Side-chain changes in a minibinder against a Pseudomonas LytTR-type domain

An exposed isoleucine, set just past a proline near the start of a helix, marked the binding site on the target, an HTH LytTR-type domain-containing protein from Pseudomonas. Around it lay glutamates, a cysteine and a group of arginines. The starting design was a 65-residue minibinder that faced this surface with two helices. Every structure and binding effect described here came from a predictive model, not from an experiment at the bench.

Target sequence: MKASEELHADYIQSTYRRKVVRVLIEDISHFKAEQKYVVVYHDGGELLLNTPLIEIECIYADRVVRAHRNALVMHERLQSFRHPNEYRGVLAAVHVAGQAEPIDVSRRYTPSVRKAVEQAIAKRAQAGETP

Starting binder: DEPGELSPMEFDNMAYDFLDYVMDNFSAEAAREAKAMLYEGIKQGLSPEEIMEMMEEFIAERAAA

Co-folded model of the target and the binder:
């Protein structure tokens, strides 16, 4: 696997209709694997990447948490955690800044996502940004 | 979707199936080592085929021990 030309320290880029489109990391909320591509969800819309999620997770390891095999969420966008209801078969989910719908969290990744949300809330409280 | 070419989703599934296999058949410590190996290969820009070889070698070494 070659290092992706799409992933950079402060931005992600892709080609759309022969134009390079760049999105700042700070503008990204989450990533989802879809069929052949990874979709980057960001404040301006969606960007398609050829880079697998595991590579994105590796390169941005200190900035993302994996919610599902097919989804990564930026730490800075984690707002709140919805607890699972195993009796009703309802998965955990995470609410993400900039997105109306919560992102499902699989059982395997629930402990890490819960911890990441708790850390994000605590970090905001220490900085005086949240109640 | 070409034969012999992995989509991002297919590579992700293969990588996480490998890590789950190591956890289930060896140990949590082995799984952490396997993940570190994958991350190093990714950062070095190894091809999917090279990373698959690393996975196979990792399992073979531990199965022989």
């Amino acid at each position: 696997m070659k290092a992706s030309e799409e992933l950079h320290a402060d931005y992600i880029q892709s080609t759309y209709r022969r134009k390079v489109v760049r999105v700042l990391i700070e503008d990204i909320s989450h990533f989802k694997a879809e069929q052949k591509y990874v979709v980057v969800y960001h404040d301006g819309g969606e960007l398609l990447l050829n880079t697998p999620l595991i590579e994105i997770e590796c390169i941005y390891a200190d900035r993302v948490v994996r919610a599902h095999r097919n989804a990564l969420v930026m730490h800075e966008r984690l707002q709140s955690f919805r607890h699972p209801n195993e009796y009703r078969g309802v998965l955990a989910a995470v609410h993400v800044a900039g997105q109306a719908e919560p992102i499902d969290v699989s059982r395997r990744y629930t402990p890490s996502v819960r911890k990441a949300v708790e850390q994000a809330i605590a970090k905001r409280a220490q900085a005086g940004e949240t109640p | 979707d070409e034969p012999g070419e992995l989509s991002p989703m297919e590579f992700d599934n293969m990588a996480y199936d490998f890590l789950d296999y190591v956890m289930d058949n060896f140990s949590a410590e082995a799984a952490r080592e396997a993940k570190a190996m994958l991350y190093e290969g990714i950062k070095q820009g190894l091809s999917p085929e090279e990373i698959m070889e690393m996975m196979e070698e990792f399992i073979a070494e531990r199965a022989a021990a």

A script chose the substitutions, all in the binder. Each variant was built from the best design so far, called the template, and compared with it.

Variant 1. D1S+Y16F+G45K+S47A. Y16, in the binder's first helix, had packed against target I54 and R66 and hydrogen-bonded to target E57 and R66. The other three sat in loops, D1 without a steady partner and G45 and S47 grazing the target's N-terminus. Predicted binding was essentially unchanged, and the template was kept. F16 preserved the packing and also met target R69, partly through a backbone hydrogen bond. The hydroxyl's bonds were gone, but binder Y39 picked one up with target E57. The ring at position 16 therefore seemed to matter more than its hydroxyl.

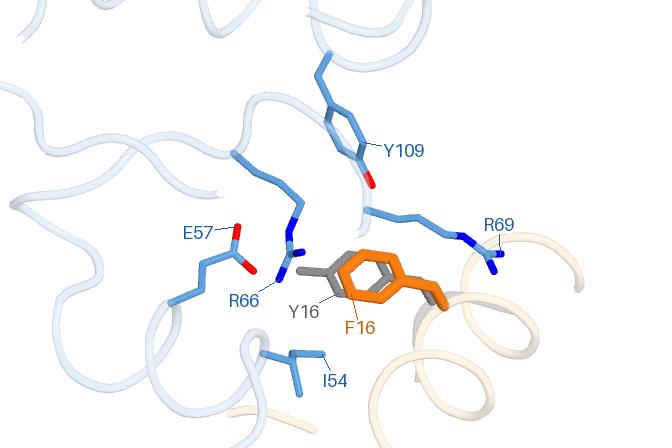
Y16F near target I54, E57, R66 and R69, with the old side chain in gray, the new one in orange and target residues in blue. The close-ups each come from a single predicted structure, whose polar contacts are dashed; the discussion ignores those that don't recur across predictions.

Variant 2. D12P+N13Y+K43R+G45Q. D12, in the first helix, had rested against target P52 and L53 and hydrogen-bonded to the backbone of target L53 and I54. K43, in the second helix, had packed on target C58, while N13 and G45 only brushed the target. The set was predicted to diminish binding sharply, and the model could not place the binder with confidence. Aspartate is well suited to capping the free backbone NH groups at the start of a helix, as D12 appeared to do for the target. Proline cannot do this and also strains its own helix, making D12P the likeliest cause among the four.

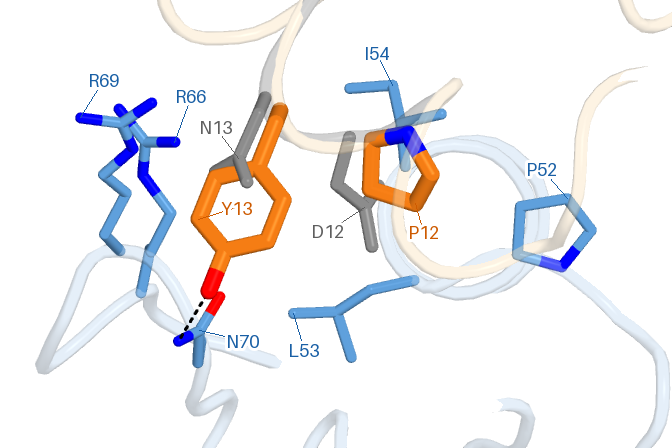
D12P and N13Y beside target P52, L53, I54 and R69.

Variant 3. S7T+Y39I. S7, in the loop before the first helix, had lightly touched target Q35 and K36. Y39, in the second helix, had lain against target C58. The variant was inferior by the score. T7 still skimmed target Q35 and I39 still reached C58, but binder I42 lost its packing on target I54, and binder K43 came away from C58. A short branched side chain may have seated the second helix less well than a ring did.

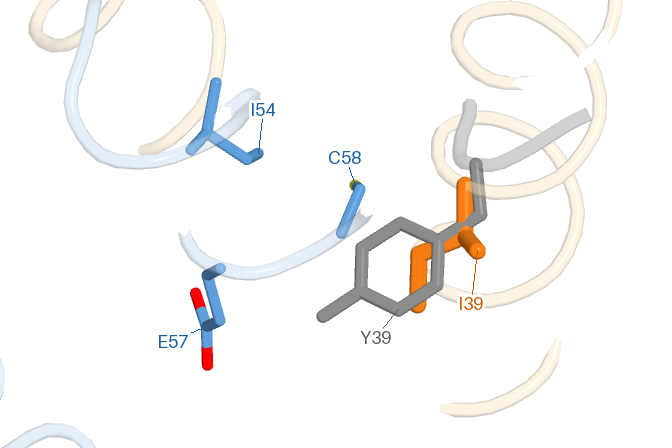
Y39I next to target I54, E57 and C58.

Variant 4. D12L+L38V. D12 had held the backbone of target L53 and I54, whereas L38, in the second helix, had only fringed target I54. Predicted binding was reduced, and no reliable arrangement of the complex emerged. Leucine is close to aspartate in shape but cannot accept hydrogen bonds, so it would probably have covered the target's NH groups without satisfying them.

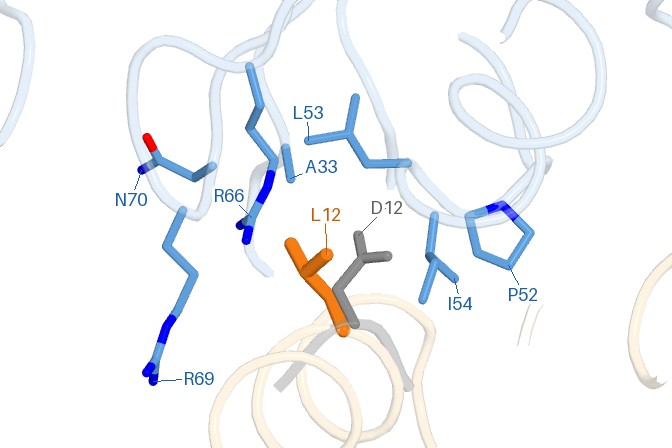
D12L among target P52, L53, I54 and R69.

Variant 5. D12N+N13W+I42E+G45L. Besides the backbone-bonding D12 and the marginal N13 and G45, this set changed I42, which had packed from the second helix against target I54, E55 and C58. It was computed to be strongly unfavorable, with the binder's position left uncertain. Asparagine lacks the charge that suits aspartate to a helix start, and E42 would have brought an acid to a largely nonpolar contact beside target E55. Either could have done the harm, as could the bulky W13.

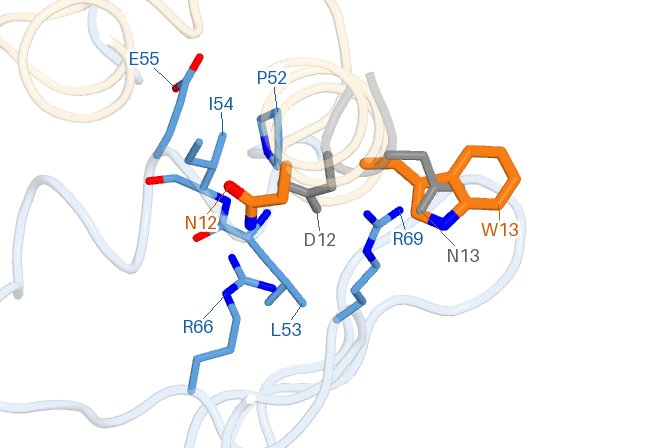
D12N and N13W near target P52, L53, I54 and R69, with the variant laid onto the earlier design's pose.

Variant 6. F11M+L38V. F11, in the first helix, had packed on target M1, P52 and I54, and L38 had been at the margin of target I54. Predicted binding was improved, and this variant became the template. M11 kept target P52 and I54 but let go of M1, while V38 stayed marginal. Binder N13 gained hydrogen bonds to target R69, and binder Y16 bonded to the backbone of target L53 instead of to R66. The salt bridge from binder D20 to target R69 was lost. Flexible methionine may have let the first helix settle more closely, though the two substitutions were not tested separately. Since L38V was tolerated here, D12L became the probable cause in variant 4.

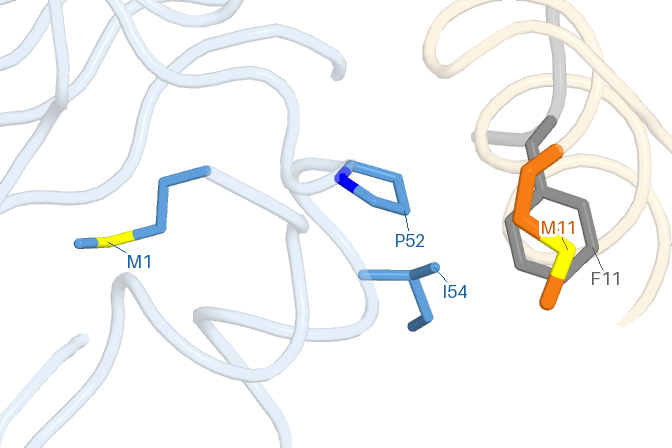
F11M with target M1, P52 and I54.

Variant 7. N13D+E40A. N13 had hydrogen-bonded to target R69 through both its side chain and its backbone. E40, in the second helix, had no regular partner on the target. The score was about level, so the template stood. D13 kept the backbone bond and formed a salt bridge with target R69, and A40 remained out of contact. At an exposed position, trading a hydrogen bond for a charge pair may have gained little because water competes for both.

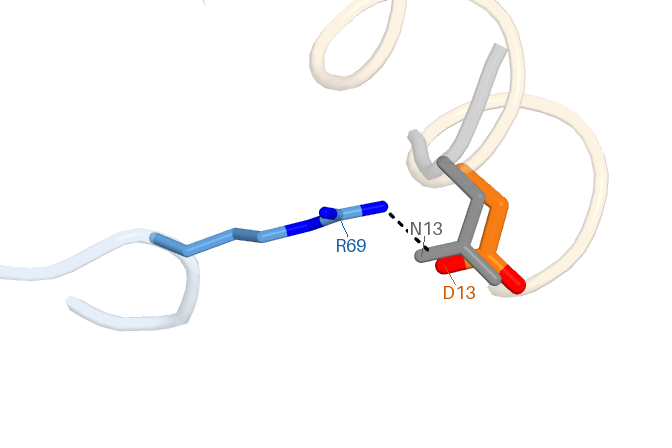
N13D facing target R69.

Variant 8. M11A+V38A. M11 had covered target P52 and I54, with V38 just reaching I54. The pair was computed to be unfavorable. A11 touched only target P52, and A38 had no steady contact. Binder A15 also lost target I54, and binder Y16 lost its packing on target R69 and its bond to the L53 backbone. A new salt bridge from binder K35 to target E57 did not make up the difference. The alanines were probably too small to enclose target I54.

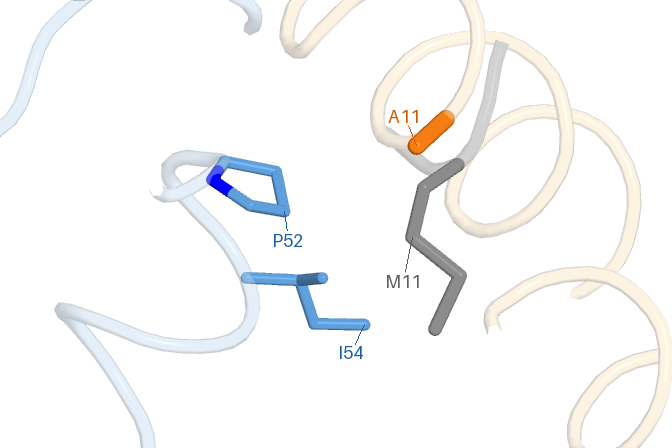
M11A beside target P52 and I54.

Variant 9. M9I+M23F+D24E+Y39D. Along the first helix, M9 had packed on target Q35, M23 had packed on target R108, and D24 had formed a salt bridge with that same arginine. Y39 had lain on target E57 and C58. Predicted binding was greatly reduced, and the model found no dependable binding mode. Y39D was a plausible cause, because it removed a ring and would have set one acid against another, target E57. The other three could not be excluded.

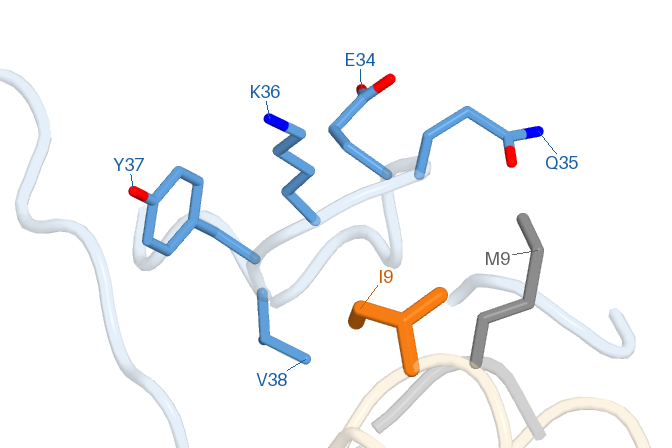
M9I near target E34, Q35 and K36.

Variant 10. M9G+D12P. M9 had leaned on target Q35, and D12 had bonded to the backbone of target L53 and I54. The variant was far inferior by the score and could not be positioned reliably. Glycine and proline both tend to destabilize helices, so the early turns of the first helix may have loosened along with the loss of the aspartate's bonds.

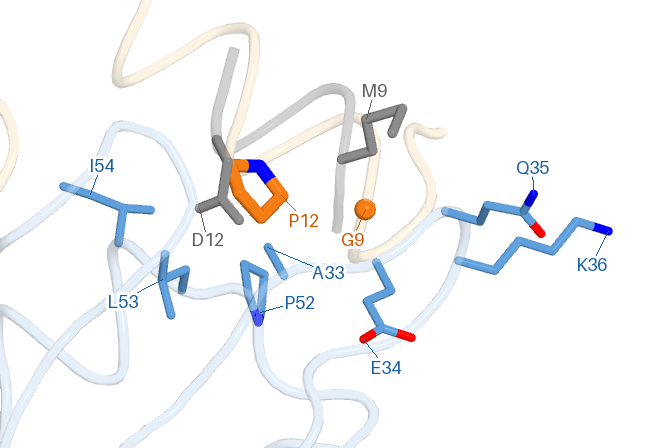
D12P and M9G with target Q35, P52, L53 and I54.

Variant 11. P8T+D17S+Y39M+K43Q. P8, at the start of the first helix, had packed on target N50 and P52, and D17 had formed a salt bridge with target R69. Y39 had touched target E57 and C58, and K43 had touched C58. Together these were predicted to diminish binding. T8 kept the packing and added a hydrogen bond to the backbone of target K36, while S17 held target R69 by a hydrogen bond alone. M39 shifted to target E55, C58 and I59, Q43 lost contact, and binder I42 left C58. Binder N13 and Y16 also gave up hydrogen bonds, although binder K35 paired with target E57. The missing charge at 17 and a looser second helix probably outweighed the gains.

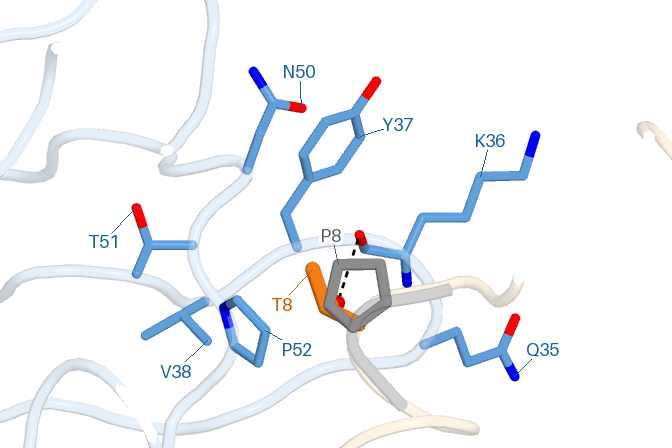
P8T near target K36, N50 and P52.

Variant 12. D17W+Y39I. D17 had paired with target R69, and Y39 had packed on target E57 and C58. The combination was computed to be highly unfavorable. W17 found no steady partner, and I39 lay on target I54 and C58. Binder N13 lost its bonds to target R69, and binder M11 lost target I54, despite new contacts from binder S7, M9 and K35. The drop was larger than with Y39I in variant 3, which suggested that losing the acid facing R69 added to the cost, though the templates differed.

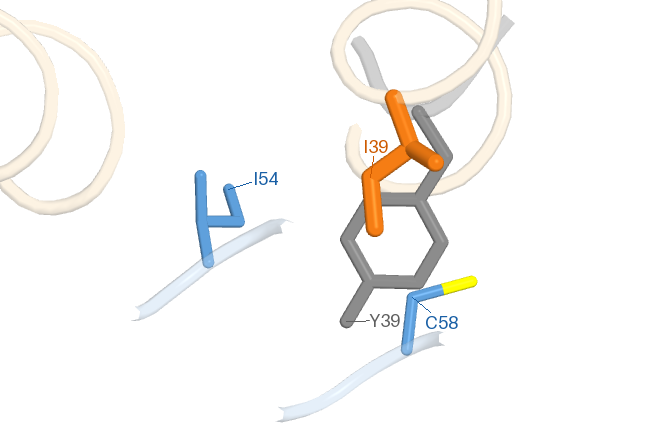
Y39I by target I54 and C58, with the old binder laid onto the new pose.

Variant 13. D12T+I42N. D12 had capped the target helix at L53 and I54, and I42 had packed on target I54, E55 and C58. Predicted binding was reduced by a wide margin, with no trustworthy placement. Threonine can accept hydrogen bonds, but it is uncharged and may have been too short to reach. Asparagine at 42 would also have made a nonpolar contact polar, so the blame could not be divided.

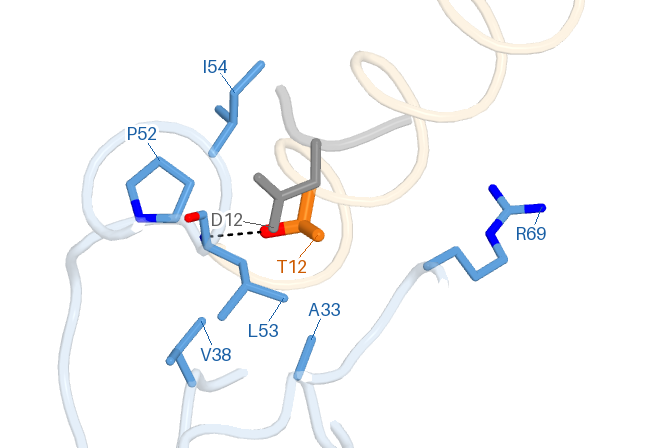
D12T with target P52, L53 and I54.

Variant 14. D12V+Y39V. D12 had bonded to the target backbone at L53 and I54, and Y39 had covered target E57 and C58. This pair was predicted to diminish binding severely, and the geometry of the complex was uncertain. Valine offers neither a hydrogen-bond acceptor nor a broad ring, and it is a poor helix former, so both helices may have lost their footing.

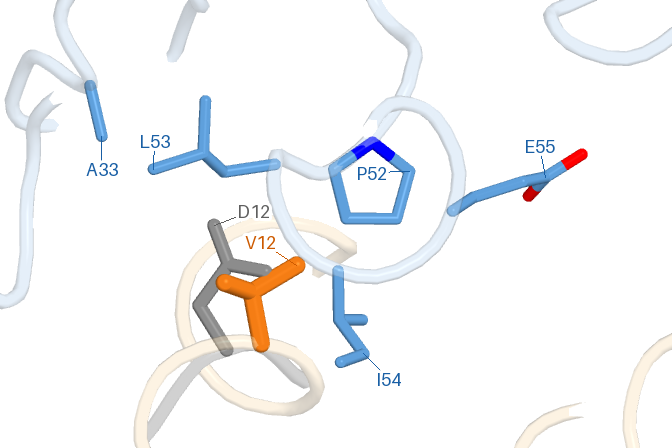
D12V near target P52, L53 and I54, with the variant laid onto the earlier design's pose.

Variant 15. M9D+D12Y. M9 had packed on target Q35, and D12 had fitted against target P52 and L53 while bonding to the backbone. By the score the variant was much inferior, and the model settled on no clear pose. Tyrosine was probably too long for the aspartate's niche, and an acid at position 9, about one turn away, evidently did not stand in for it.

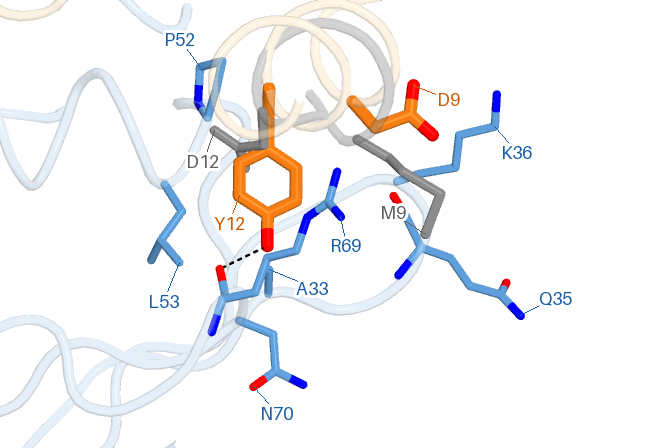
D12Y and M9D near target Q35, K36, P52 and L53.

Variant 16. Y16H+D20T+D24N+I42T. Y16 had packed on target L53, I54, R66 and R69 and hydrogen-bonded to target E57 and the helix backbone. D20 had formed salt bridges with target R66 and R108 and a hydrogen bond with Y109. D24 had paired with target R108, and I42 had packed on target I54, E55 and C58. Predicted binding was sharply reduced, and no confident complex was obtained. The set removed acids facing the arginines and put smaller, more polar side chains around target I54, and either change might have been enough.

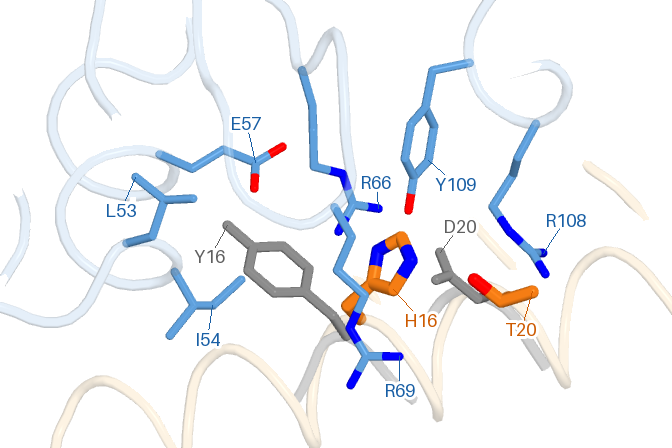
Y16H and D20T with target I54, E57, R66 and R108, the variant laid onto the earlier design's pose.

Variant 17. N13D+M23A+K35E+Y39F. N13 had hydrogen-bonded to target R69, M23 had packed on target R108, and Y39 had lain on target E57 and C58. K35, in the second helix, had no steady contact. The set was predicted to boost binding and became the template. D13 formed a salt bridge with target R69, while A23 barely reached R108. E35 paired with target R66, despite sitting near the like charge of target E57, and F39 extended its packing to target I54. Binder D20 switched from target R66 to R69, and binder Y16 lost its bond to the L53 backbone. Because N13D had seemed neutral in variant 7, the new charge pair at 35 and the wider packing at 39 were the likelier sources of the gain, though neither was isolated.

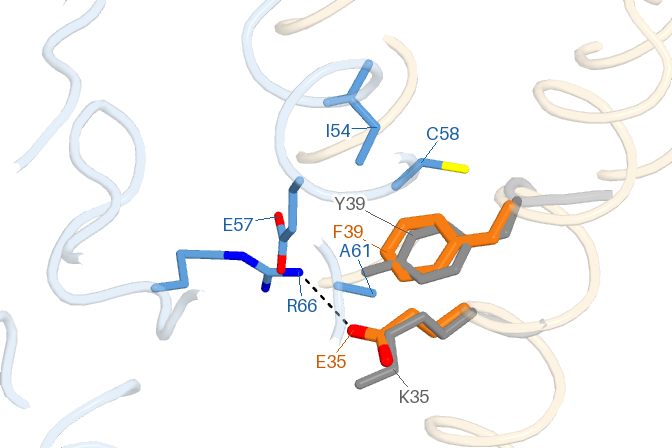
Y39F and K35E with target I54, E57, C58 and R66.

Variant 17 was the best design overall, carrying F11M+N13D+M23A+K35E+L38V+Y39F. It was far superior to the starting binder by the score, and its interface was predicted with confidence.

Final binder: DEPGELSPMEMDDMAYDFLDYVADNFSAEAAREAEAMVFEGIKQGLSPEEIMEMMEEFIAERAAA

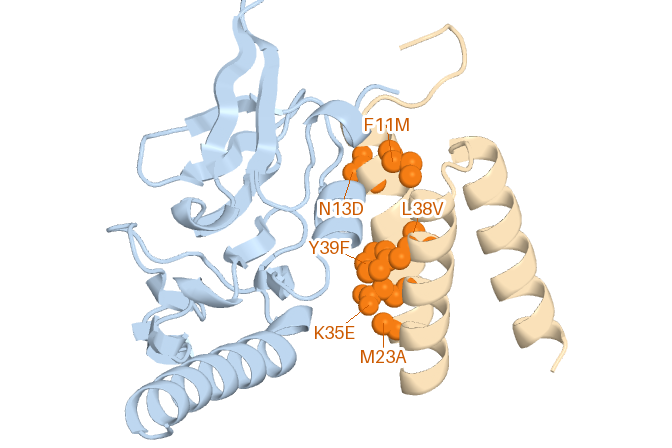
The whole final complex, with the target in pale blue, the binder in pale orange and the side chains that differ from the start as orange spheres.

The predictions favored, above all, an aspartate at binder position 12 to cap the backbone of target L53 and I54. Every variant that replaced it lost a confident pose, although each carried other substitutions too. They also favored a nonpolar collar around target P52, I54 and C58, made of methionine at binder position 11, aromatic rings at 16 and 39, and isoleucine at 42, with P8 and A15 alongside. Neither ring appeared to need a hydroxyl. Toward target R66, R69 and R108, the model preferred acidic side chains at binder positions 17, 20, 24 and 35, while 13 accepted either asparagine or aspartate. The changes to avoid, on this computed evidence, were any replacement of D12, alanine at 11, non-aromatic residues at 39, polar residues at 42, proline or glycine within the first helix's early turns, and loss of the acids that faced the arginines.